The surface we will look at is mostly loops, with a little strand and a rim of helix, and it offers a binder exposed backbone, polar side chains and a few hydrophobic spots. It belongs to a flavodoxin domain-containing protein from Methanosphaera, and the binder that covered it was a nanobody of 121 residues.

Here is the target: MNIEIRYYTKSGHTQKLAKAIAEELNITAKTIDKPLEKDVDILFLGSSIYGNSIDPAITKFFNNINVNIGLIVNFSTAGSIESTYEQVKELAQLYNIPISSKEFHCPGEFVGMNTGRPNNNDIENIKKFTHNFI

And here is the starting nanobody: QVQLVESGGGLVQPGGSLRLSCAASGFTFSKYLMTWVRQAPGKGPEWIATIVPGIETVYADSTKGRFTISRDNAKNTLYLQMTSLKPEDTALYYCARVGFRYLGPGGRAYRGPGTQVTVSS

This is the structural model for those sequences.
């Protein structure tokens, strides 16, 4: 089974989550600008949302996919909107890529809000979440 | 060598039901997620449903509530139970392991030849 991790982050918050997943799976997490080079059974896809829309880099990633993906598993950090899941699900559906209904999200610190998040408990929670896909 | 063979297609009236089967061999079936895909004439492939071993089933919005994906690991067989069939469900139906869109050097599509479903009065 080929499992890969791709994530987009500006502030490093989603990177914390991606590294936690990578540790549990004993693989390397890569930023979203690194293309998928072969078919992927499970793709953990990380993004963030601190305004009302996910970053266009996520849309660009979907547009550049030229391999098969068996299942996307979304994870995210967020401000006022809880998760990127609904927006990523819309993209996955547009590109006919299966997406798990099991997704992970937590707050991410920004502009004096969600101080210290993701914290150690958030990291332990995404590690537990990751084990659902092993 | 991986092999997937679909069966159970046919002609059915609108509102009818049909159960598709996919016989799998050449890999450890129980450990892989499996997917149903359909392709109507003149259209691209459309994802229908995926079953993730021991975790979940997921469905495209177009077939949610009408179609049920299942598997029998003892028989190495994937199933699609279809109900409330409509003319727009007319398509060639494939089962796939992992990929169904890309066959080039970076992608390895493991899918069968498909089984035809025709929904017509």
């Amino acid at each position: 089974m080929n499992i890969e991790i791709r994530y987009y982050t500006k502030s490093g918050h989603t990177q914390k989550l991606a590294k936690a997943i990578a540790e549990e799976l004993n693989i390397t997490a890569k930023t979203i600008d690194k293309p998928l080079e072969k078919d992927v059974d499970i793709l953990f896809l990380g993004s963030s949302i601190y305004g009302n829309s996910i970053d266009p880099a996520i849309t660009k990633f979907f547009n550049n996919i030229n391999v098969n993906i068996g299942l996307i598993v979304n994870f995210s950090t967020a401000g006022s909107i809880e998760s990127t899941y609904e927006q990523v699900k819309e993209l996955a559906q547009l590109y006919n890529i299966p997406i798990s209904s099991k997704e992970f999200h937590c707050p991410g610190e920004f502009v004096g809000m969600n101080t210290g998040r993701p914290n150690n408990n958030d990291i332990e929670n995404i590690k537990k979440f990751t084990h659902n896909f092993i | 060598q991986v092999q997937l063979v679909e069966s159970g297609g046919g002609l059915v009236q609108p509102g009818g039901s049909l159960r598709l089967s996919c016989a799998a061999s050449g890999f450890t079936f129980s450990k892989y997620l499996m997917t149903w895909v359909r392709q109507a004439p003149g259209k691209g492939p459309e994802w229908i449903a995926t079953i993730v071993p021991g975790i979940e089933t997921v469905y495209a919005d177009s077939t949610k509530g009408r179609f049920t994906i299942s598997r029998d690991n003892a028989k190495n067989t994937l199933y699609l139970q279809m109900t409330s069939l409509k003319p727009e469900d007319t398509a060639l139906y494939y089962c796939a392991r992992v990929g169904f869109r890309y066959l080039g050097p970076g992608g390895r599509a493991y899918r069968g030849p498909g089984t035809q479903v025709t929904v017509s009065s």

All the structures and binding outcomes were computed rather than measured, and they may be mistaken. Residues are numbered sequentially along each chain, without an antibody numbering scheme. In each trial a script changed the best binder so far, which we will call the parent.

## Trial 1: K31V and Y102L

With K31V in CDR1 and Y102L in CDR3, the design ranked far below the parent as a predicted binder. The binder's Lys31 had only grazed target Met1. Its Tyr102, though, had lain along target Asn66, Val67 and Asn68, hydrogen bonding to the backbone of Ile65 and, through its own backbone, to Asn68. Neither replacement kept a steady contact. Losing the ring seems the likelier cause, although the changes came together.

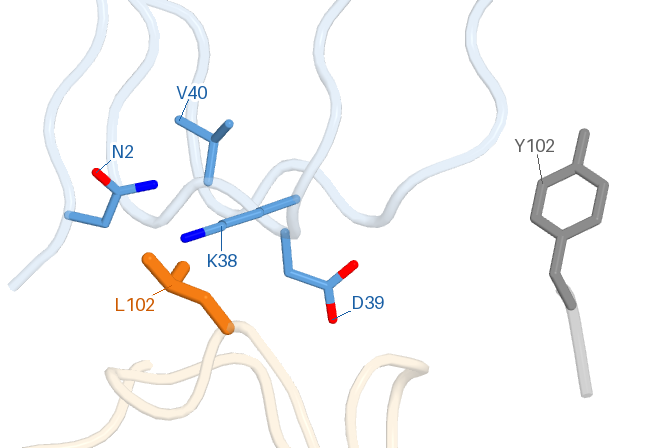
Y102L, with the old binder laid onto the new pose, showing the old side chain in gray, the new in orange, and target Asn2, Lys38, Asp39 and Val40 in blue. Dashes in these pictures mark polar contacts in a single prediction; some don't hold up in repeat predictions, and the text doesn't count them.

## Trial 2: E56Q and R108Q

With E56Q in CDR2 and R108Q in CDR3, the modelled binder engaged the target far worse than the parent did. Its Glu56 had hydrogen bonded to target Ser100 and Ser101; glutamine gave up those bonds and rested against target Lys102, Asn132 and Phe133, while neighbouring contacts shifted. Binder position 108 kept its backbone bond to target Asp39. Removing a negative charge beside the target's lysine may have hurt, but neither change was tested alone.

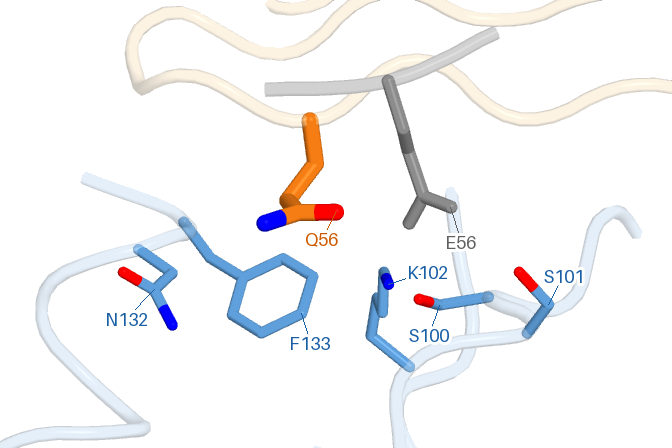
E56Q beside target Ser100, Ser101, Lys102, Asn132 and Phe133.

## Trial 3: G99N and P105R

Carrying G99N and P105R, both in CDR3, the binder was predicted to attach more firmly. Its Gly99 had merely brushed target Asn68, whereas asparagine hydrogen bonded to the backbone of target Asn96 and leaned on Pro98. At binder position 105, proline had had no steady partner, and arginine reached target Asn66. Together these gains apparently outweighed a lost hydrogen bond between binder Asp61 and target Gln93. Both changes were carried forward.

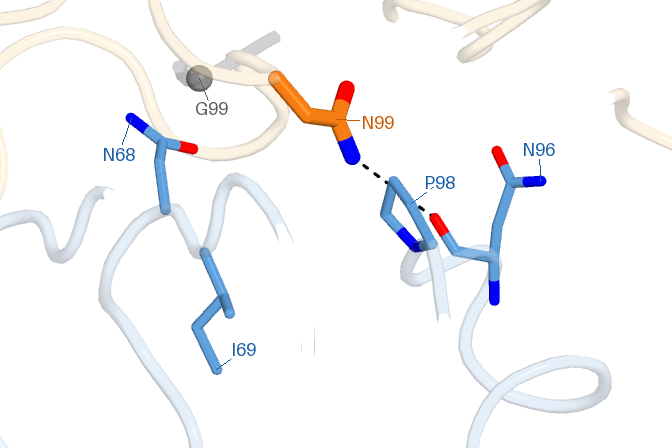
G99N with target Asn68, Ile69, Asn96 and Pro98.

## Trial 4: V98L and L103Y

With V98L and L103Y in CDR3, predicted binding rose above the parent's. The binder's Val98 had rested on target Asn68; leucine, one carbon longer, also reached Asp39 and Gly70. Binder position 103 made no lasting contact before or after. Fuller packing by the leucine is the natural reading, though the pair must share the credit. This design became the parent.

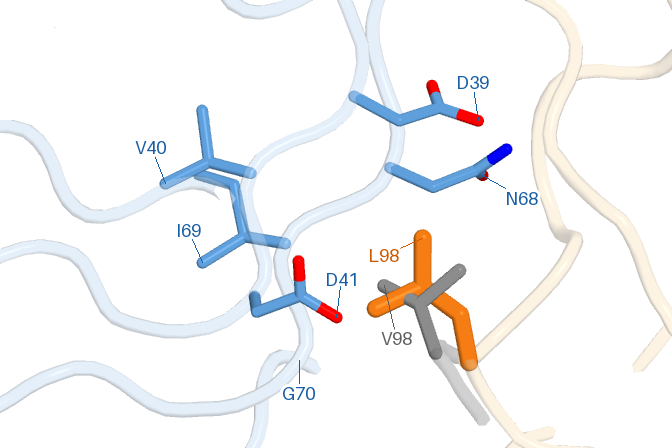
V98L among target Asp39, Asp41, Asn68 and Gly70.

## Trial 5: L33K

With L33K in place in CDR1, the target was engaged far worse in the prediction. The binder's Leu33 had sat against target Gly70, and the variant could not be placed on the target with confidence. Glycine lets a neighbour come right up to the backbone, so perhaps this spot left a charged lysine too little room or water.

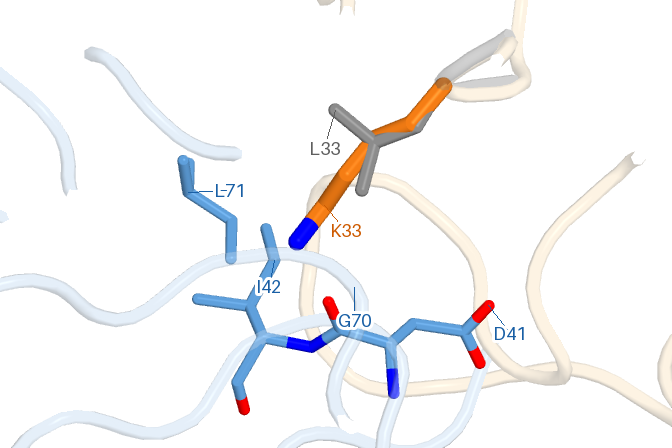
L33K, laid onto the parent's pose, near target Asp41, Ile42, Gly70 and Leu71.

## Trial 6: V52W and F100Q

Carrying V52W in CDR2 and F100Q in CDR3, the binder was expected to hold much less firmly. In the parent, Val52 packed against target Leu71, and Phe100 only skimmed target Asn68. No reliable pose emerged, so we have no new contacts to read. Tryptophan may have been too bulky, the phenylalanine ring may have been missed, or both.

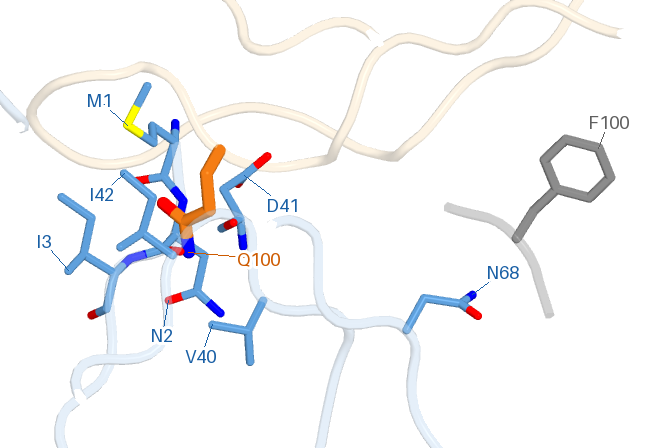
F100Q, laid onto the parent's pose, with target residues including Met1, Asp41 and Asn68.

## Trial 7: T50Y and F100S

With T50Y in CDR2 and F100S in CDR3, the design fell far below the parent in predicted binding. The binder's Thr50 had been in light contact with target Gly70 and Pro98, as had its Phe100 with target Asn68. The variant's placement was uncertain. A tyrosine could have crowded the space that held a small threonine, but we cannot separate that from the loss of the phenylalanine.

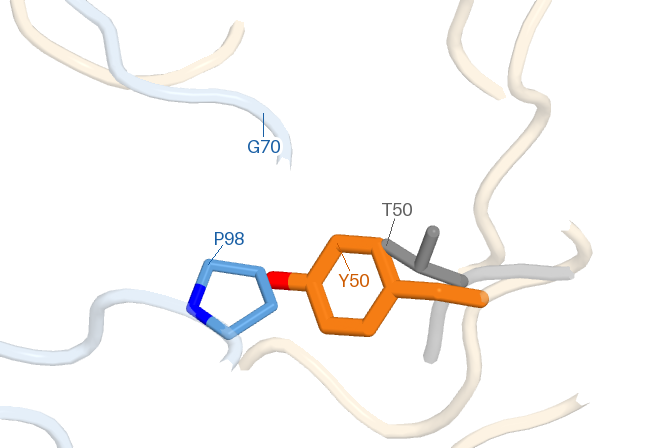
T50Y with target Gly70 and Pro98.

## Trial 8: F100R and G106L

With F100R and G106L in CDR3, computed engagement of the target was far worse than the parent's. Both original residues had made only glancing contacts, Phe100 with target Asn68 and Gly106 with target Lys38 and Asp39, and the variant had no dependable pose. Contacts explain little here. Glycine allows backbone turns that leucine resists, so a distorted loop is one possibility.

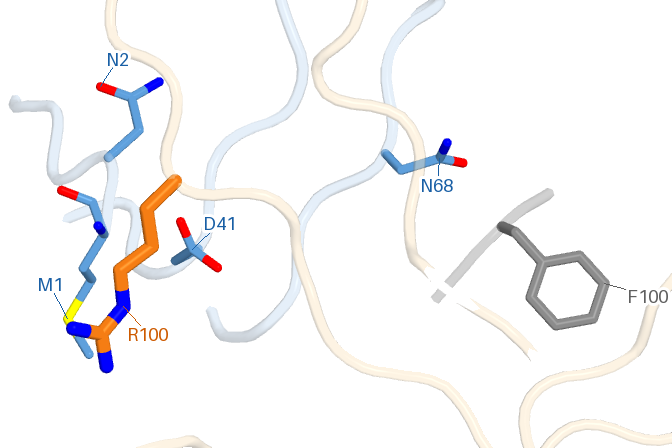
F100R, laid onto the parent's pose, near target Met1, Asn2, Asp41 and Asn68.

## Trial 9: L33K and G106R

Carrying L33K and G106R, the binder was predicted to attach far less firmly. The parent's Leu33 had packed against target Gly70 and its Gly106 had grazed target Lys38 and Asp39; again no trustworthy pose replaced that arrangement. Since L33K had produced a large predicted loss alone, we learn little about the arginine.

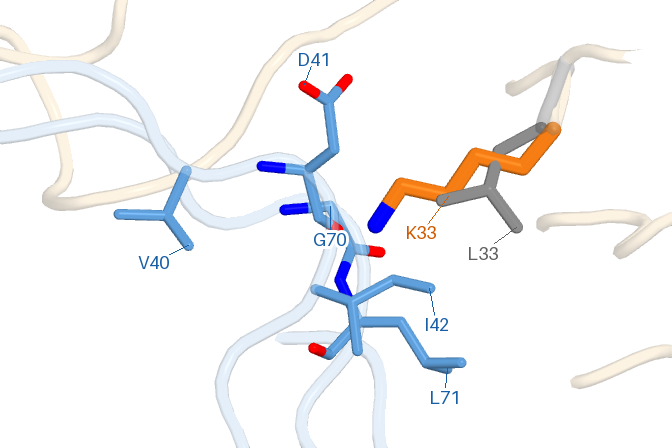
L33K, laid onto the parent's pose, near target Val40, Asp41, Ile42, Gly70 and Leu71.

## Trial 10: F100L

With F100L alone, the design ranked below the parent as a predicted binder. Leucine brushed target Asn68 just as phenylalanine had, so the contacts do not explain the drop. The ring may have helped shape CDR3, which would fit the losses seen when glutamine, serine or arginine replaced it alongside other changes.

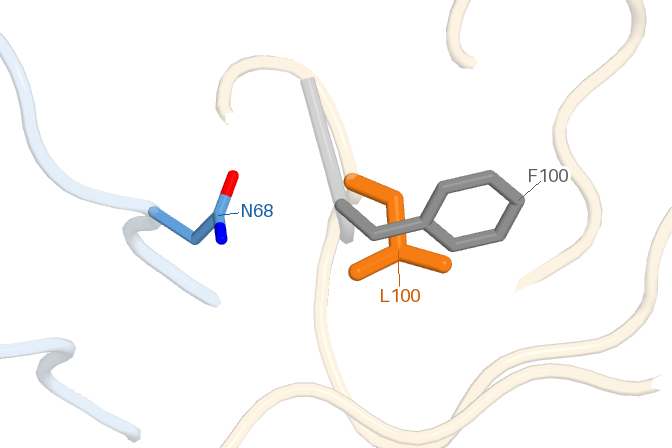
F100L beside target Asn68.

## Trial 11: V52F

With V52F in place, the target was engaged far worse in the model. The binder's valine had fitted against target Leu71, while the phenylalanine variant found no convincing placement. Taken with the earlier tryptophan, this suggests that a large aromatic side chain did not fit this part of CDR2.

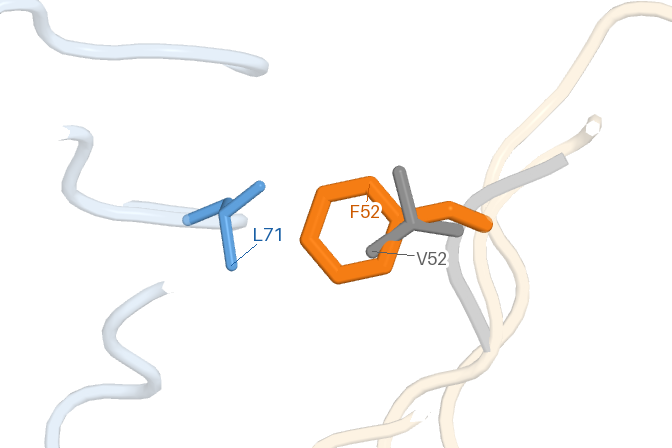
V52F, laid onto the parent's pose, beside target Leu71.

## Trial 12: V58A

Carrying V58A in CDR2, the binder was expected to attach more firmly. Valine had lightly touched target Leu71 and Ile99, and alanine added only a faint contact with Ser100. More happened elsewhere. Binder Val52 moved from target Leu71 to Phe133, binder Pro53 met target Met1, and the backbone of binder Pro45 bonded to target Asn96. Meanwhile, binder Trp47 and Ile55 stopped packing against target Asn96 and Lys102, respectively. The smaller side chain may have let CDR2 settle differently, and the change was kept.

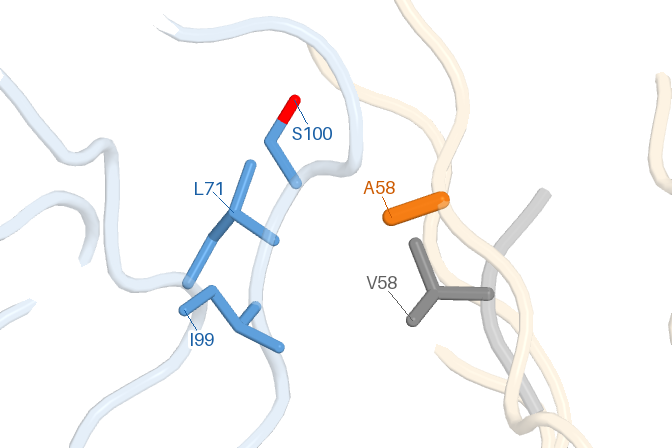
V58A with target Leu71, Ile99 and Ser100.

## Trial 13: R108Y

With R108Y in CDR3, predicted binding dropped below the new parent's. Arginine had just reached target Asp39, and tyrosine grazed target Asn68 instead. Hydrogen bonds vanished elsewhere, from binder Trp47 to target Asn96 and from binder Arg101 to target Asn68 and Tyr95. The arginine may have helped position the loop through its attraction to the aspartate.

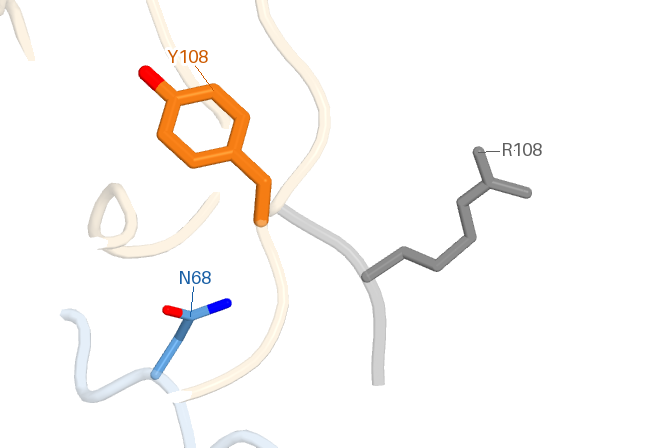
R108Y near target Asn68, with the old binder laid onto the new pose.

## Trial 14: E56D and Y102V

With E56D and Y102V in place, the modelled binder engaged the target worse than the parent did. By now the binder's Glu56 formed a salt bridge with target Lys102 and a backbone bond with Asn132. Aspartate kept both and added a hydrogen bond to target Ser100. Valine, however, reduced the tyrosine's contacts along target Ile65 to Asn68 to a faint touch on Asn68. That points toward the missing ring, without isolating it; new packing of binder Leu33 against target Asp41 evidently did not compensate.

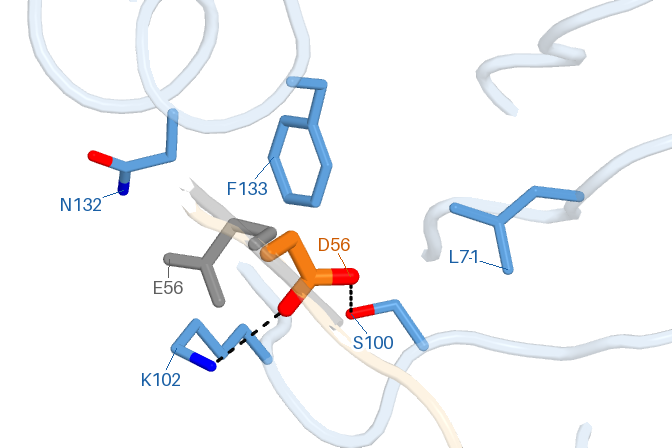
E56D with target Leu71, Ser100, Lys102, Asn132 and Phe133.

## Trial 15: Y102F

Carrying Y102F, the binder was predicted to attach about as firmly as the parent. Removing the hydroxyl cost the hydrogen bond to the backbone of target Ile65, but the ring still lay along Ile65 to Asn68, and the backbone bond to Asn68 survived. So the ring seems to have mattered more than the hydroxyl. The parent kept its tyrosine.

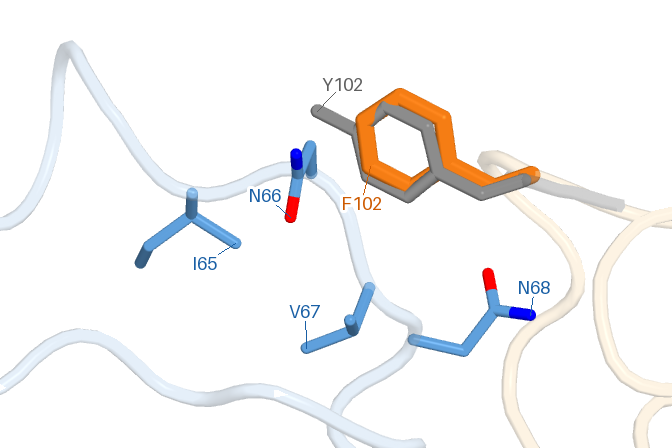
Y102F along target Ile65, Asn66, Val67 and Asn68.

## Trial 16: G107S

With G107S in CDR3, the design ranked roughly alongside the parent in predicted binding. The glycine's fleeting contact with target Asp39 disappeared, and binder Arg105 came away from target Asn66. Neither contact appears to have been worth much, and the change was not adopted.

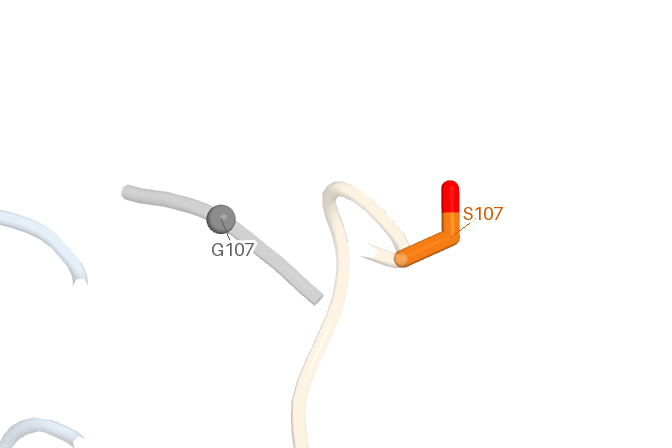
G107S, with the old binder laid onto the new pose and no target residue close enough to draw.

## Trial 17: R105T

With R105T in place, the target was engaged about as well as by the parent, according to the prediction. Arginine had packed against target Asn66, while threonine scarcely reached Asn68. This hints that the gain in trial 3 came from G99N or from removing the proline, more than from arginine itself. The parent stayed as it was.

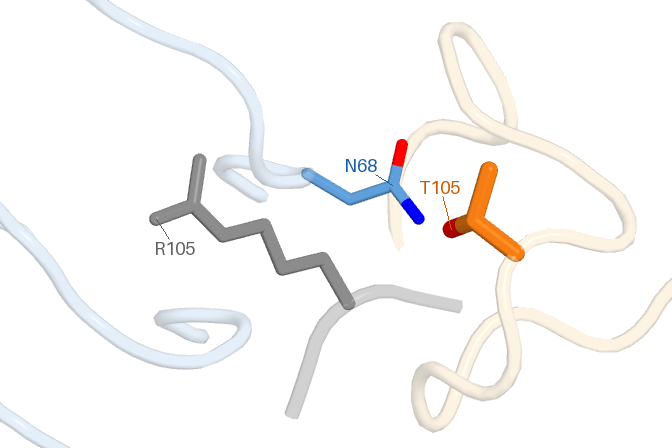
R105T near target Asn68, with the old binder laid onto the new pose.

## What this target asks of a binder

The best design overall came from trial 12. It carried V58A, V98L, G99N, L103Y and P105R, had a confidently modelled interface, and was predicted to bind far better than the start.

Here is its sequence: QVQLVESGGGLVQPGGSLRLSCAASGFTFSKYLMTWVRQAPGKGPEWIATIVPGIETAYADSTKGRFTISRDNAKNTLYLQMTSLKPEDTALYYCARLNFRYYGRGGRAYRGPGTQVTVSS

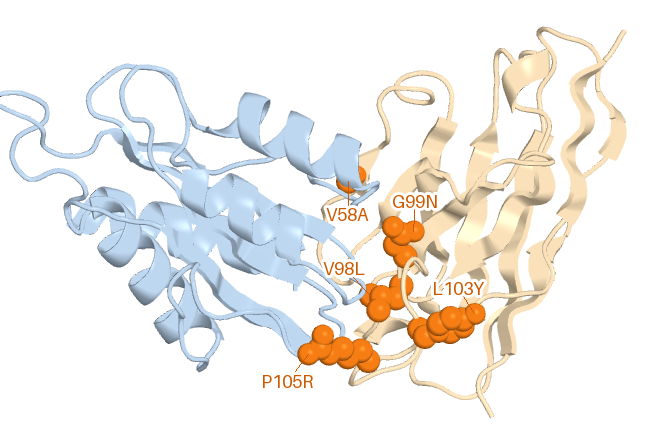
The whole final complex, with the target in pale blue, the binder in pale orange, and side chains that differ from the start as orange spheres.

So what did the predictions favor? In the binder's CDR3, they favored an aromatic ring at 102, tyrosine or phenylalanine, along the target loop from Ile65 to Asn68. They also favored leucine at 98 for packing and asparagine at 99 for bonding to exposed target backbone, though each arrived with a second change. Binder Phe100 and Arg108 were worth keeping despite their slight contacts, while 105 and 107 tolerated small polar residues.

Elsewhere in the binder, they favored leucine at 33 against target Gly70, compact side chains at 52 and 58, and probably an acid at 56 facing target Lys102. Binder Pro45, Trp47, Gly54, Ile55, Asp61 and Arg101 supplied hydrogen bonds in the final model but were never varied.

The choices to avoid, on these predictions, were lysine at 33, a large aromatic at 52 and the loss of the ring at 100 or, most likely, at 102. Bulky residues at 50 and 106 also looked risky, although they were only tried in pairs.